Substitutions in a minibinder against a Chloroflexota nucleotidyltransferase domain-containing protein

The target was a nucleotidyltransferase domain-containing protein from Chloroflexota.

Target sequence: MVASQVELATKIDDFVYRLRSAVRVELVILYGSHARGKANEWSDIDIAVVSPEFEGKSAFEVQEIIARSTVGRAYRISPIGYPSSEYHNPRRHPFLGEIIRTGRVVYEARRD

Starting minibinder sequence: MSEEDKEEIEEIADELFEHLKEPERLKAMYVLEVLLNGVENNLEDARRALNELFEILKNDKKAMKILEKMKKIIDKN

Predicted structure:
């Protein structure tokens, strides 16, 4: 693993750790330039967070939840969130469908 | 909003999805998805998302024309 990928993984792990203190996280998908291997040091780290706690909330409410959970660390992590039901049935979410097709899972909760 | 208006917005949104180019593509696609969800669930969210798309795509003349078509429908409500 090259040094830049170690830094990427560390930043994502730290973000997810903090987020998990406030939100049940089912999985996190890395997408965009970092998933395509075309990122540079200025590229945003684009992630999609999937949670059952996002059910029934608007995208703006979800953004507020994520922002509150990760205050003080905005180092080019660009998170968006989806309810678990939409992740499992993304037909009505063309961007989420693209994320699933082109991204890679970088965190997944164990089934309990 | 009528079902016909929602279907027309979805068709316009498909046109925009097919047009979008980097570097704006990823952010604009997400905000457009937020708009589509707002059309179904909360029109104020749809209006907020539309305003964001105008800002993201302000230098793309074709995208701005597509957005104006969508604005006309949303403004009726």
């Amino acid at each position: 693993m090259v040094a830049s990928q170690v830094e990427l993984a560390t930043k994502i792990d730290d973000f997810v750790y903090r987020l998990r203190s406030a939100v049940r996280v089912e999985l996190v998908i890395l997408y965009g330039s970092h998933a395509r291997g075309k990122a540079n040091e200025w590229s945003d780290i684009d992630i999609a967070v999937v949670s059952p706690e996002f059910e029934g909330k608007s995208a703006f409410e979800v953004q507020e939840i994520i922002a509150r959970s990760t205050v003080g660390r905005a180092y080019r992590i660009s998170p968006i969130g989806y309810p678990s039901s939409e992740y499992h049935n993304p037909r009505r979410h063309p961007f989420l469908g693209e994320i699933i097709r082109t991204g890679r899972v970088v965190y997944e909760a164990r089934r309990d | 909003m009528s079902e016909e208006d929602k279907e027309e917005i979805e068709e316009i949104a498909d046109e925009l999805f097919e047009h979008l180019k980097e570097p704006e593509r990823l952010k604009a696609m997400y905000v457009l998805e937020v708009l589509l969800n707002g059309v179904e669930n909360n029109l104020e969210d749809a209006r907020r998302a539309l305003n964001e798309l105008f800002e993201i795509l302000k230098n793309d003349k074709k995208a701005m024309k597509i957005l104006e078509k969508m604005k006309k429908i949303i403004d009726k409500n």

All structures and binding outcomes described here were computed predictions, not measurements.

The first design changed E to R at position 33, in the binder's second helix, and predicted binding fell sharply from that of the starting sequence, the initial reference. E33 had hydrogen-bonded to the target's Y82 and H93 and to the backbone of F95 and L96, while packing against Y82, H93 and F95. Arginine gave no reliable pose, plausibly because it donates hydrogen bonds where glutamate accepts them.

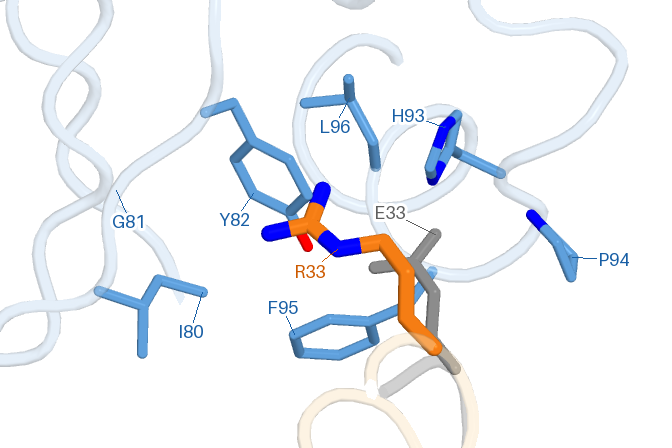
E to R at position 33, overlaid on the earlier design's pose near target Y82, H93, F95 and L96, with the old side chain gray, the new one orange and target residues blue. Throughout, dashed lines are the polar contacts of just the one model drawn; the description keeps to bonds found in a majority of the models.

Following E to Q at position 33, predicted binding was greatly reduced. Glutamine has nearly the shape of glutamate but no charge, and the complex could not be modeled with confidence. The target's F95 and L96 lie near the start of a helix, where free backbone NH groups often favor a negative partner, so the charge probably mattered.

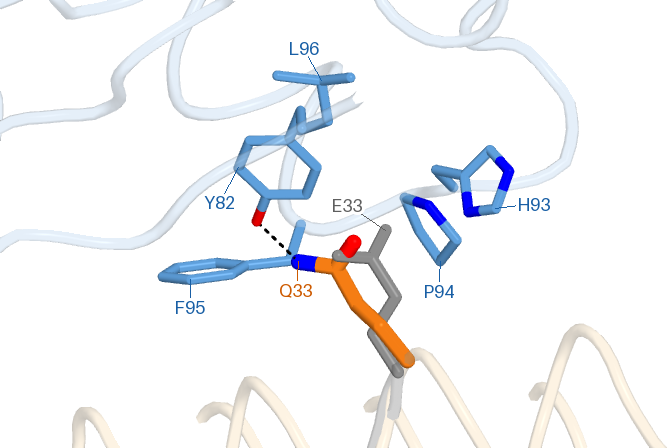
E to Q at position 33, with target Y82, H93, F95 and L96.

The substitution of E to D at position 33 was unfavorable for predicted binding, by a plain margin. Aspartate kept the charge on a side chain one carbon shorter, and its pose was uncertain. It may have been harder for it to span target Y82 and the F95 and L96 backbone.

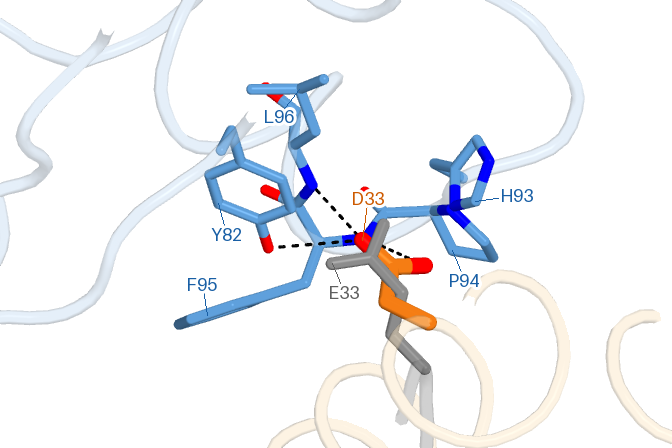
E to D at position 33, with target Y82, H93, F95 and L96.

When M to Y at position 29 was compared with the reference, the reference held a large advantage in predicted binding. M29, in the binder's second helix, had rested against target F95 and E98. Tyrosine yielded no dependable pose, perhaps because a rigid ring could not settle where flexible methionine had.

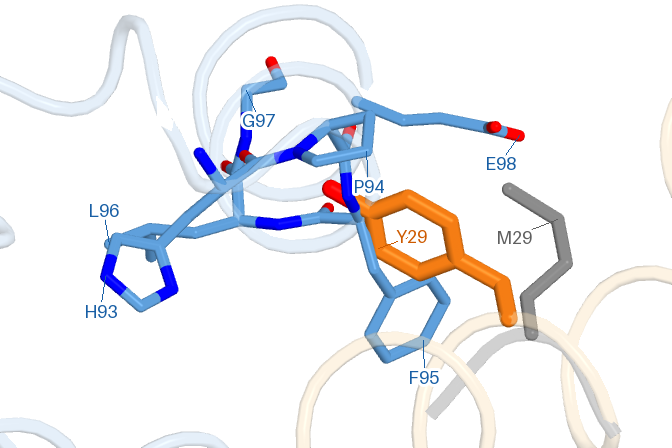
M to Y at position 29, overlaid on the earlier design's pose near target F95 and E98.

The next design modeled V to Y at position 34, which appeared to impair binding. V34, also in the second helix, had fitted against A59 and F60 on a target helix. The tyrosine design could not be placed reliably, and its much larger side chain may have crowded that patch.

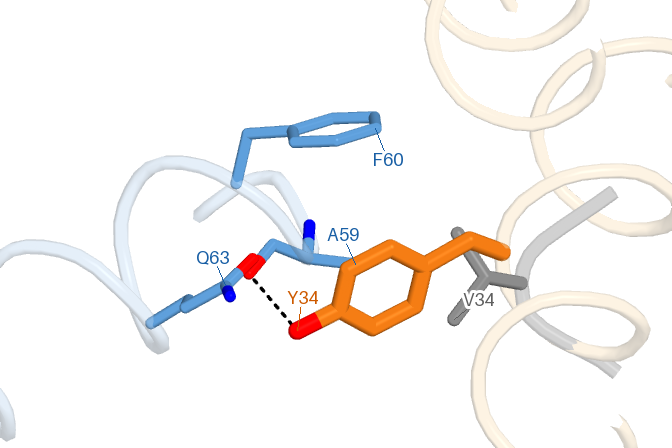
V to Y at position 34, with target A59, F60 and Q63.

With E to N at position 33, predicted binding went far down. Asparagine gave up both the charge and the length of the glutamate that had bonded to target Y82, H93 and the F95 and L96 backbone. No trustworthy pose emerged, consistent with a need for both properties.

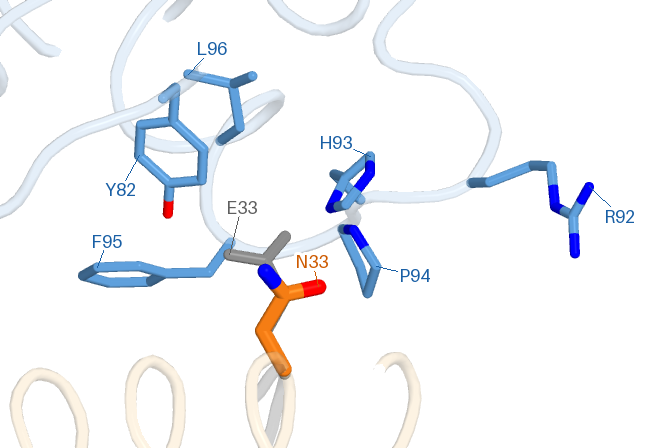
E to N at position 33, overlaid on the earlier design's pose near target Y82, H93, F95 and L96.

Following L to K at position 26, predicted binding was greatly enhanced. L26, in the binder's second helix, had packed against target F95. Lysine instead lay against Y31, in a target loop, and formed a salt bridge with D46, on a strand. Its hydrocarbon stem and charged tip likely suited this pairing of an aromatic ring and an acid. Elsewhere, binder N37 gained packing and a hydrogen bond with target H93, while E33 lost its hydrogen bond to H93 and M29 lost contact with E98. This design became the reference.

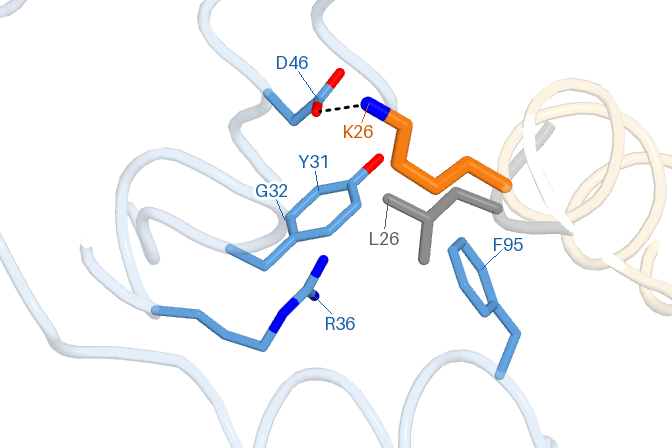
L to K at position 26, with target Y31, D46 and F95.

The substitution of Y to F at position 30 was about neutral for predicted binding. In the reference, this second-helix tyrosine packed against target I80, Y82 and F95. Phenylalanine kept those contacts and also met Q63, suggesting that the ring did the work and the hydroxyl added little. Y30 was retained.

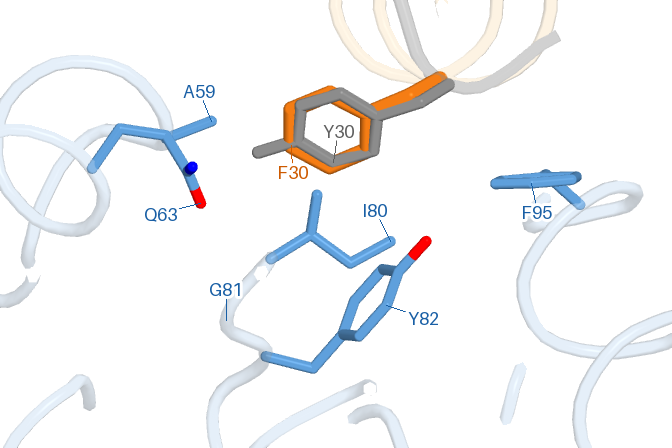
Y to F at position 30, with target Q63, I80, Y82 and F95.

Set against the reference, V to I at position 34 was roughly a tie in predicted binding. Isoleucine touched target A59 and F60 just as valine had. The patch seemed to accept an extra carbon without rewarding it, whereas tyrosine had apparently been too bulky. V34 stayed.

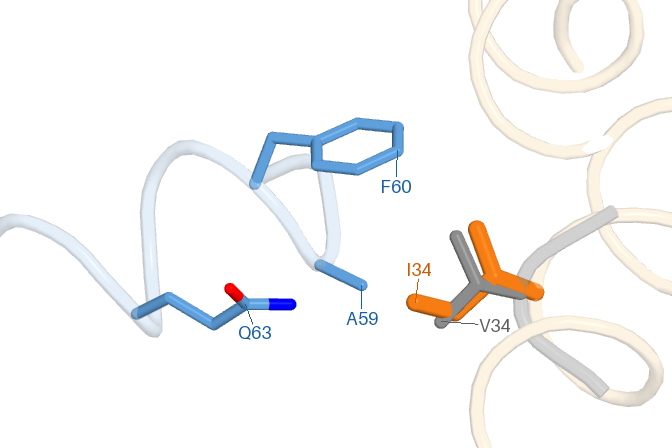
V to I at position 34, with target A59, F60 and Q63.

Modeled next was E to T at position 33, and it appeared to impair binding severely. The reference's E33 still bonded to target Y82 and the F95 and L96 backbone. Short, uncharged threonine was presumably unable to replace those links, and no reliable pose was found.

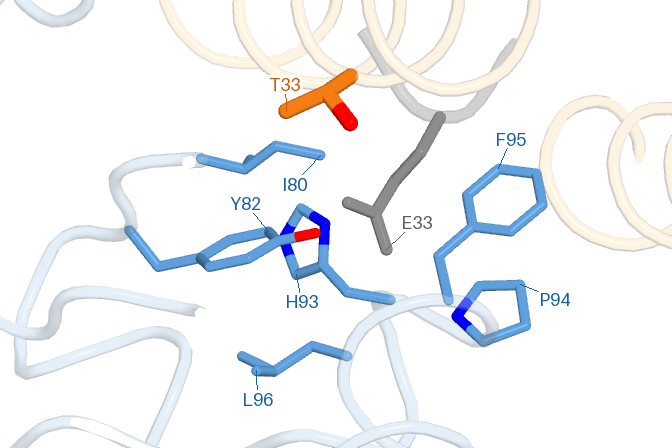
E to T at position 33, with target Y82, H93, F95 and L96.

For M to F at position 29, predicted binding dropped steeply. M29 had packed against target F95, and the phenylalanine design had no convincing pose. Since tyrosine had fared similarly, the ring they share was a likelier obstacle than tyrosine's hydroxyl.

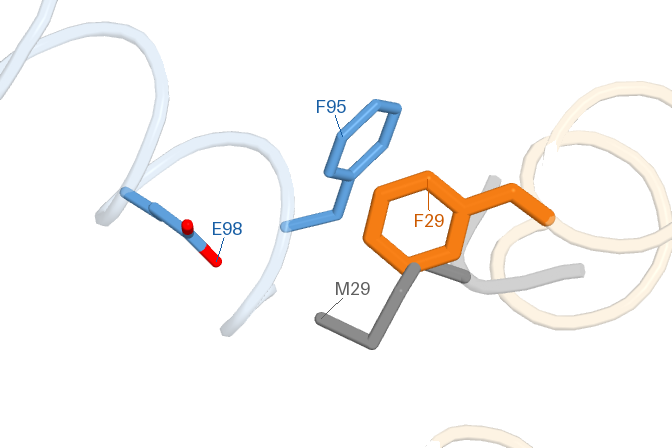
M to F at position 29, with target F95 and E98.

After E to V at position 52, predicted binding was essentially unaltered. In the binder's third helix, both glutamate and valine only grazed target F60. The contact was probably too marginal for a hydrophobic side chain to pay off, and E52 was kept.

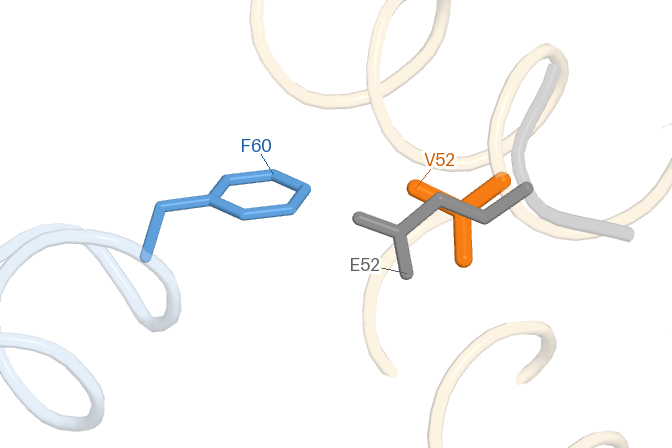
E to V at position 52, with target F60.

The substitution of E to R at position 33, now made alongside K26, was strongly unfavorable for predicted binding. Glutamate's bonds to target Y82 and the F95 and L96 backbone again gave way to an uncertain pose. The salt bridge from K26 apparently could not offset a reversed charge here.

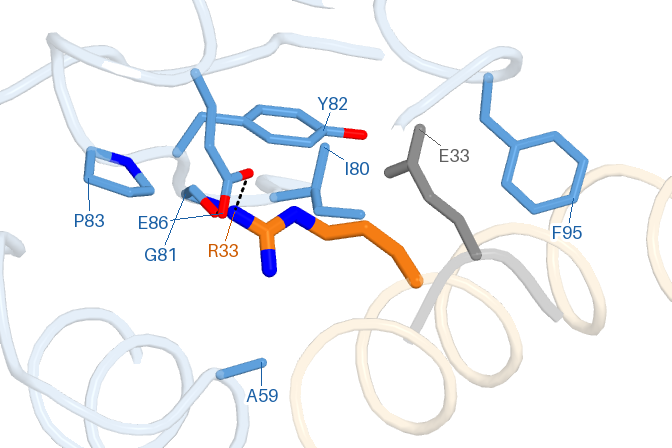
E to R at position 33, with target I80, Y82 and F95.

Between E to M at position 33 and the reference, predicted binding heavily favored the reference. Methionine has similar length and might have packed against target Y82, H93 and F95, but it lacks a carboxylate. The absence of a dependable pose suggested that filling the space was not enough.

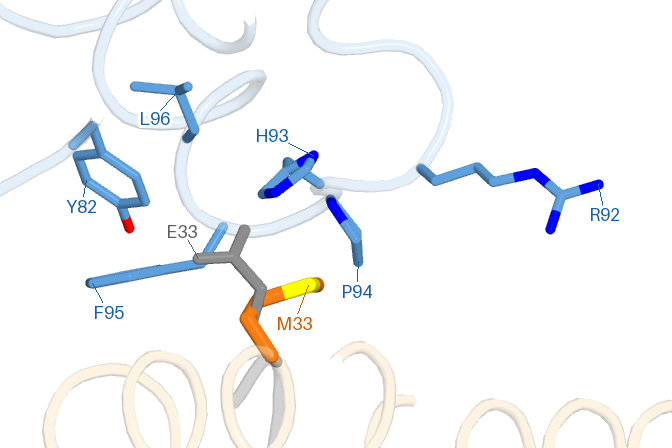
E to M at position 33, overlaid on the earlier design's pose near target Y82, H93, F95 and L96.

The following design modeled K to R at position 26, which appeared to weaken binding. Arginine kept the salt bridge with target D46 and added another with D44, but lost lysine's packing against Y31 and D46. The close fit of lysine may have been worth more than an extra charge pair.

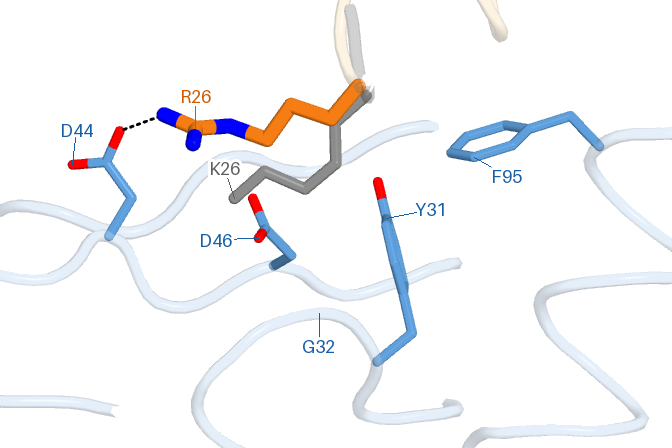
K to R at position 26, with target Y31, D44 and D46.

With K to I at position 6, predicted binding went up. K6, in the binder's first helix, had made no lasting contact with the target, and isoleucine only brushed R92. Farther away, binder D45 gained packing against target S58 and hydrogen bonds to S58 and the A59 backbone, while N37 lost its hydrogen bond to H93. The faint contact at position 6 did not explain the gain, which may have come from a small shift in how the binder sat. This design became the reference, carrying I6 and K26.

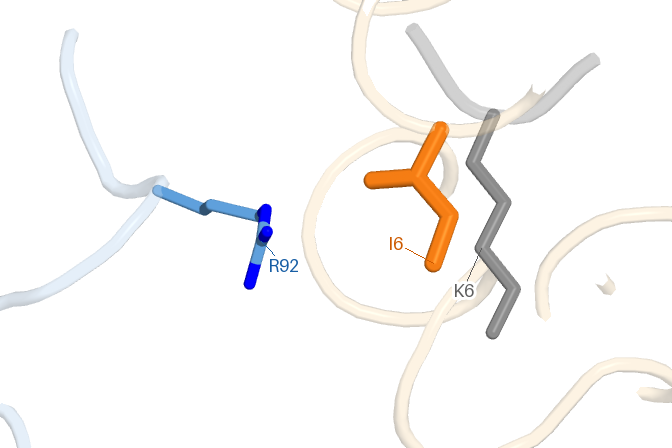
K to I at position 6, with target R92.

Following E to D at position 33 in this new reference, predicted binding was reduced. This time aspartate reproduced glutamate's hydrogen bonds to target Y82 and the F95 and L96 backbone, along with its packing, and binder Y30 gained contact with Q63. The contacts alone did not account for the loss, though the shorter side chain may have made the same bonds with poorer geometry.

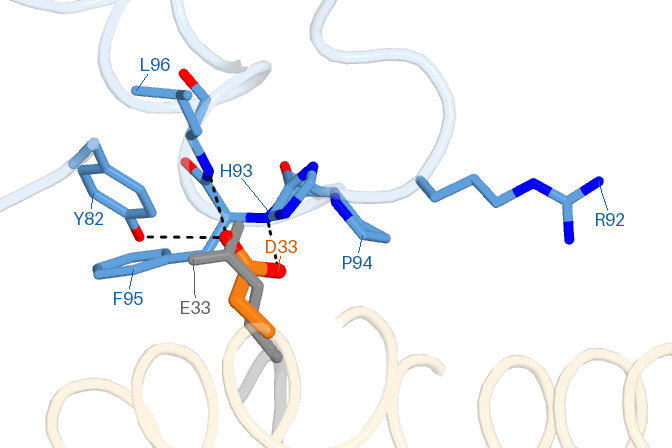
E to D at position 33, with target Y82, H93, F95 and L96.

The substitution of E to T at position 33, made alongside I6 and K26, was highly unfavorable for predicted binding. As before, no reliable pose remained once the carboxylate bonded to target Y82 and the F95 and L96 backbone was gone. The gains elsewhere did not seem to lessen the dependence on it.

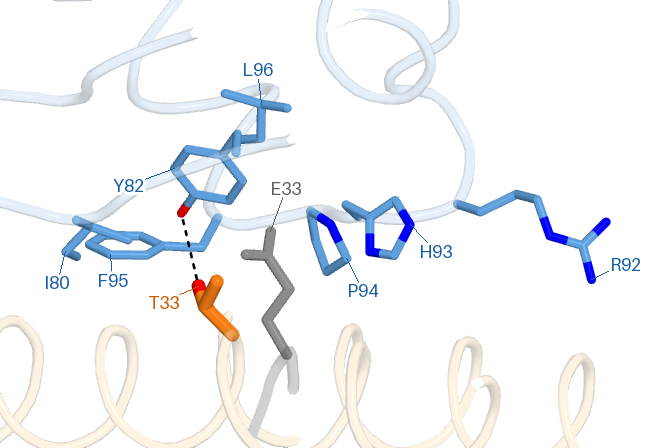
E to T at position 33, with target Y82, H93, F95 and L96.

The best design overall carried L to K at position 26 and K to I at position 6. Its interface was modeled with confidence, and its predicted binding was far better than that of the starting sequence.

Final sequence: MSEEDIEEIEEIADELFEHLKEPERKKAMYVLEVLLNGVENNLEDARRALNELFEILKNDKKAMKILEKMKKIIDKN

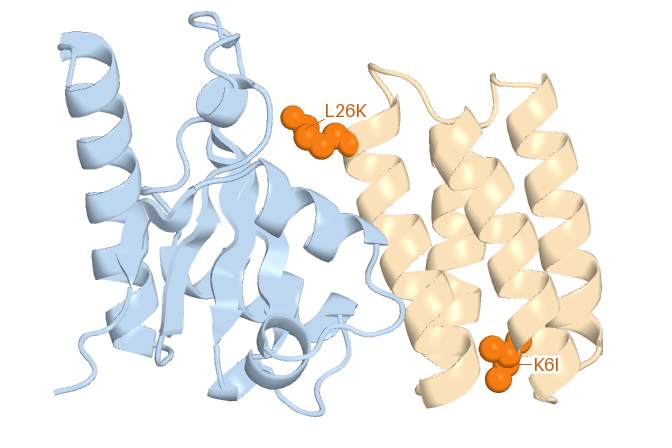
The whole final complex, with the target pale blue, the binder pale orange and the side chains that differ from the start as orange spheres.

For this target, the predictions favored above all a glutamate at binder position 33, bonded to target Y82 and the backbone of F95 and L96. Aspartate was plainly worse, and every uncharged or positive replacement tried was far worse. At position 26 they favored lysine, which lay against target Y31 and paired with D46, over both leucine and arginine.

Around these polar anchors, the predictions favored hydrophobic side chains of suitable size: methionine at position 29 against target F95, tyrosine or phenylalanine at 30 against I80, Y82 and F95, and valine or isoleucine at 34 against A59 and F60. Aromatic rings at 29 and tyrosine at 34 were the choices to avoid. Isoleucine was preferred to lysine at position 6, perhaps indirectly, while glutamate and valine served about equally at 52. The final model also paired binder E10 and E40 with target R92, R25 with E98, and D45 with S58 and the A59 backbone, but those binder positions were never varied, so their importance remained untested.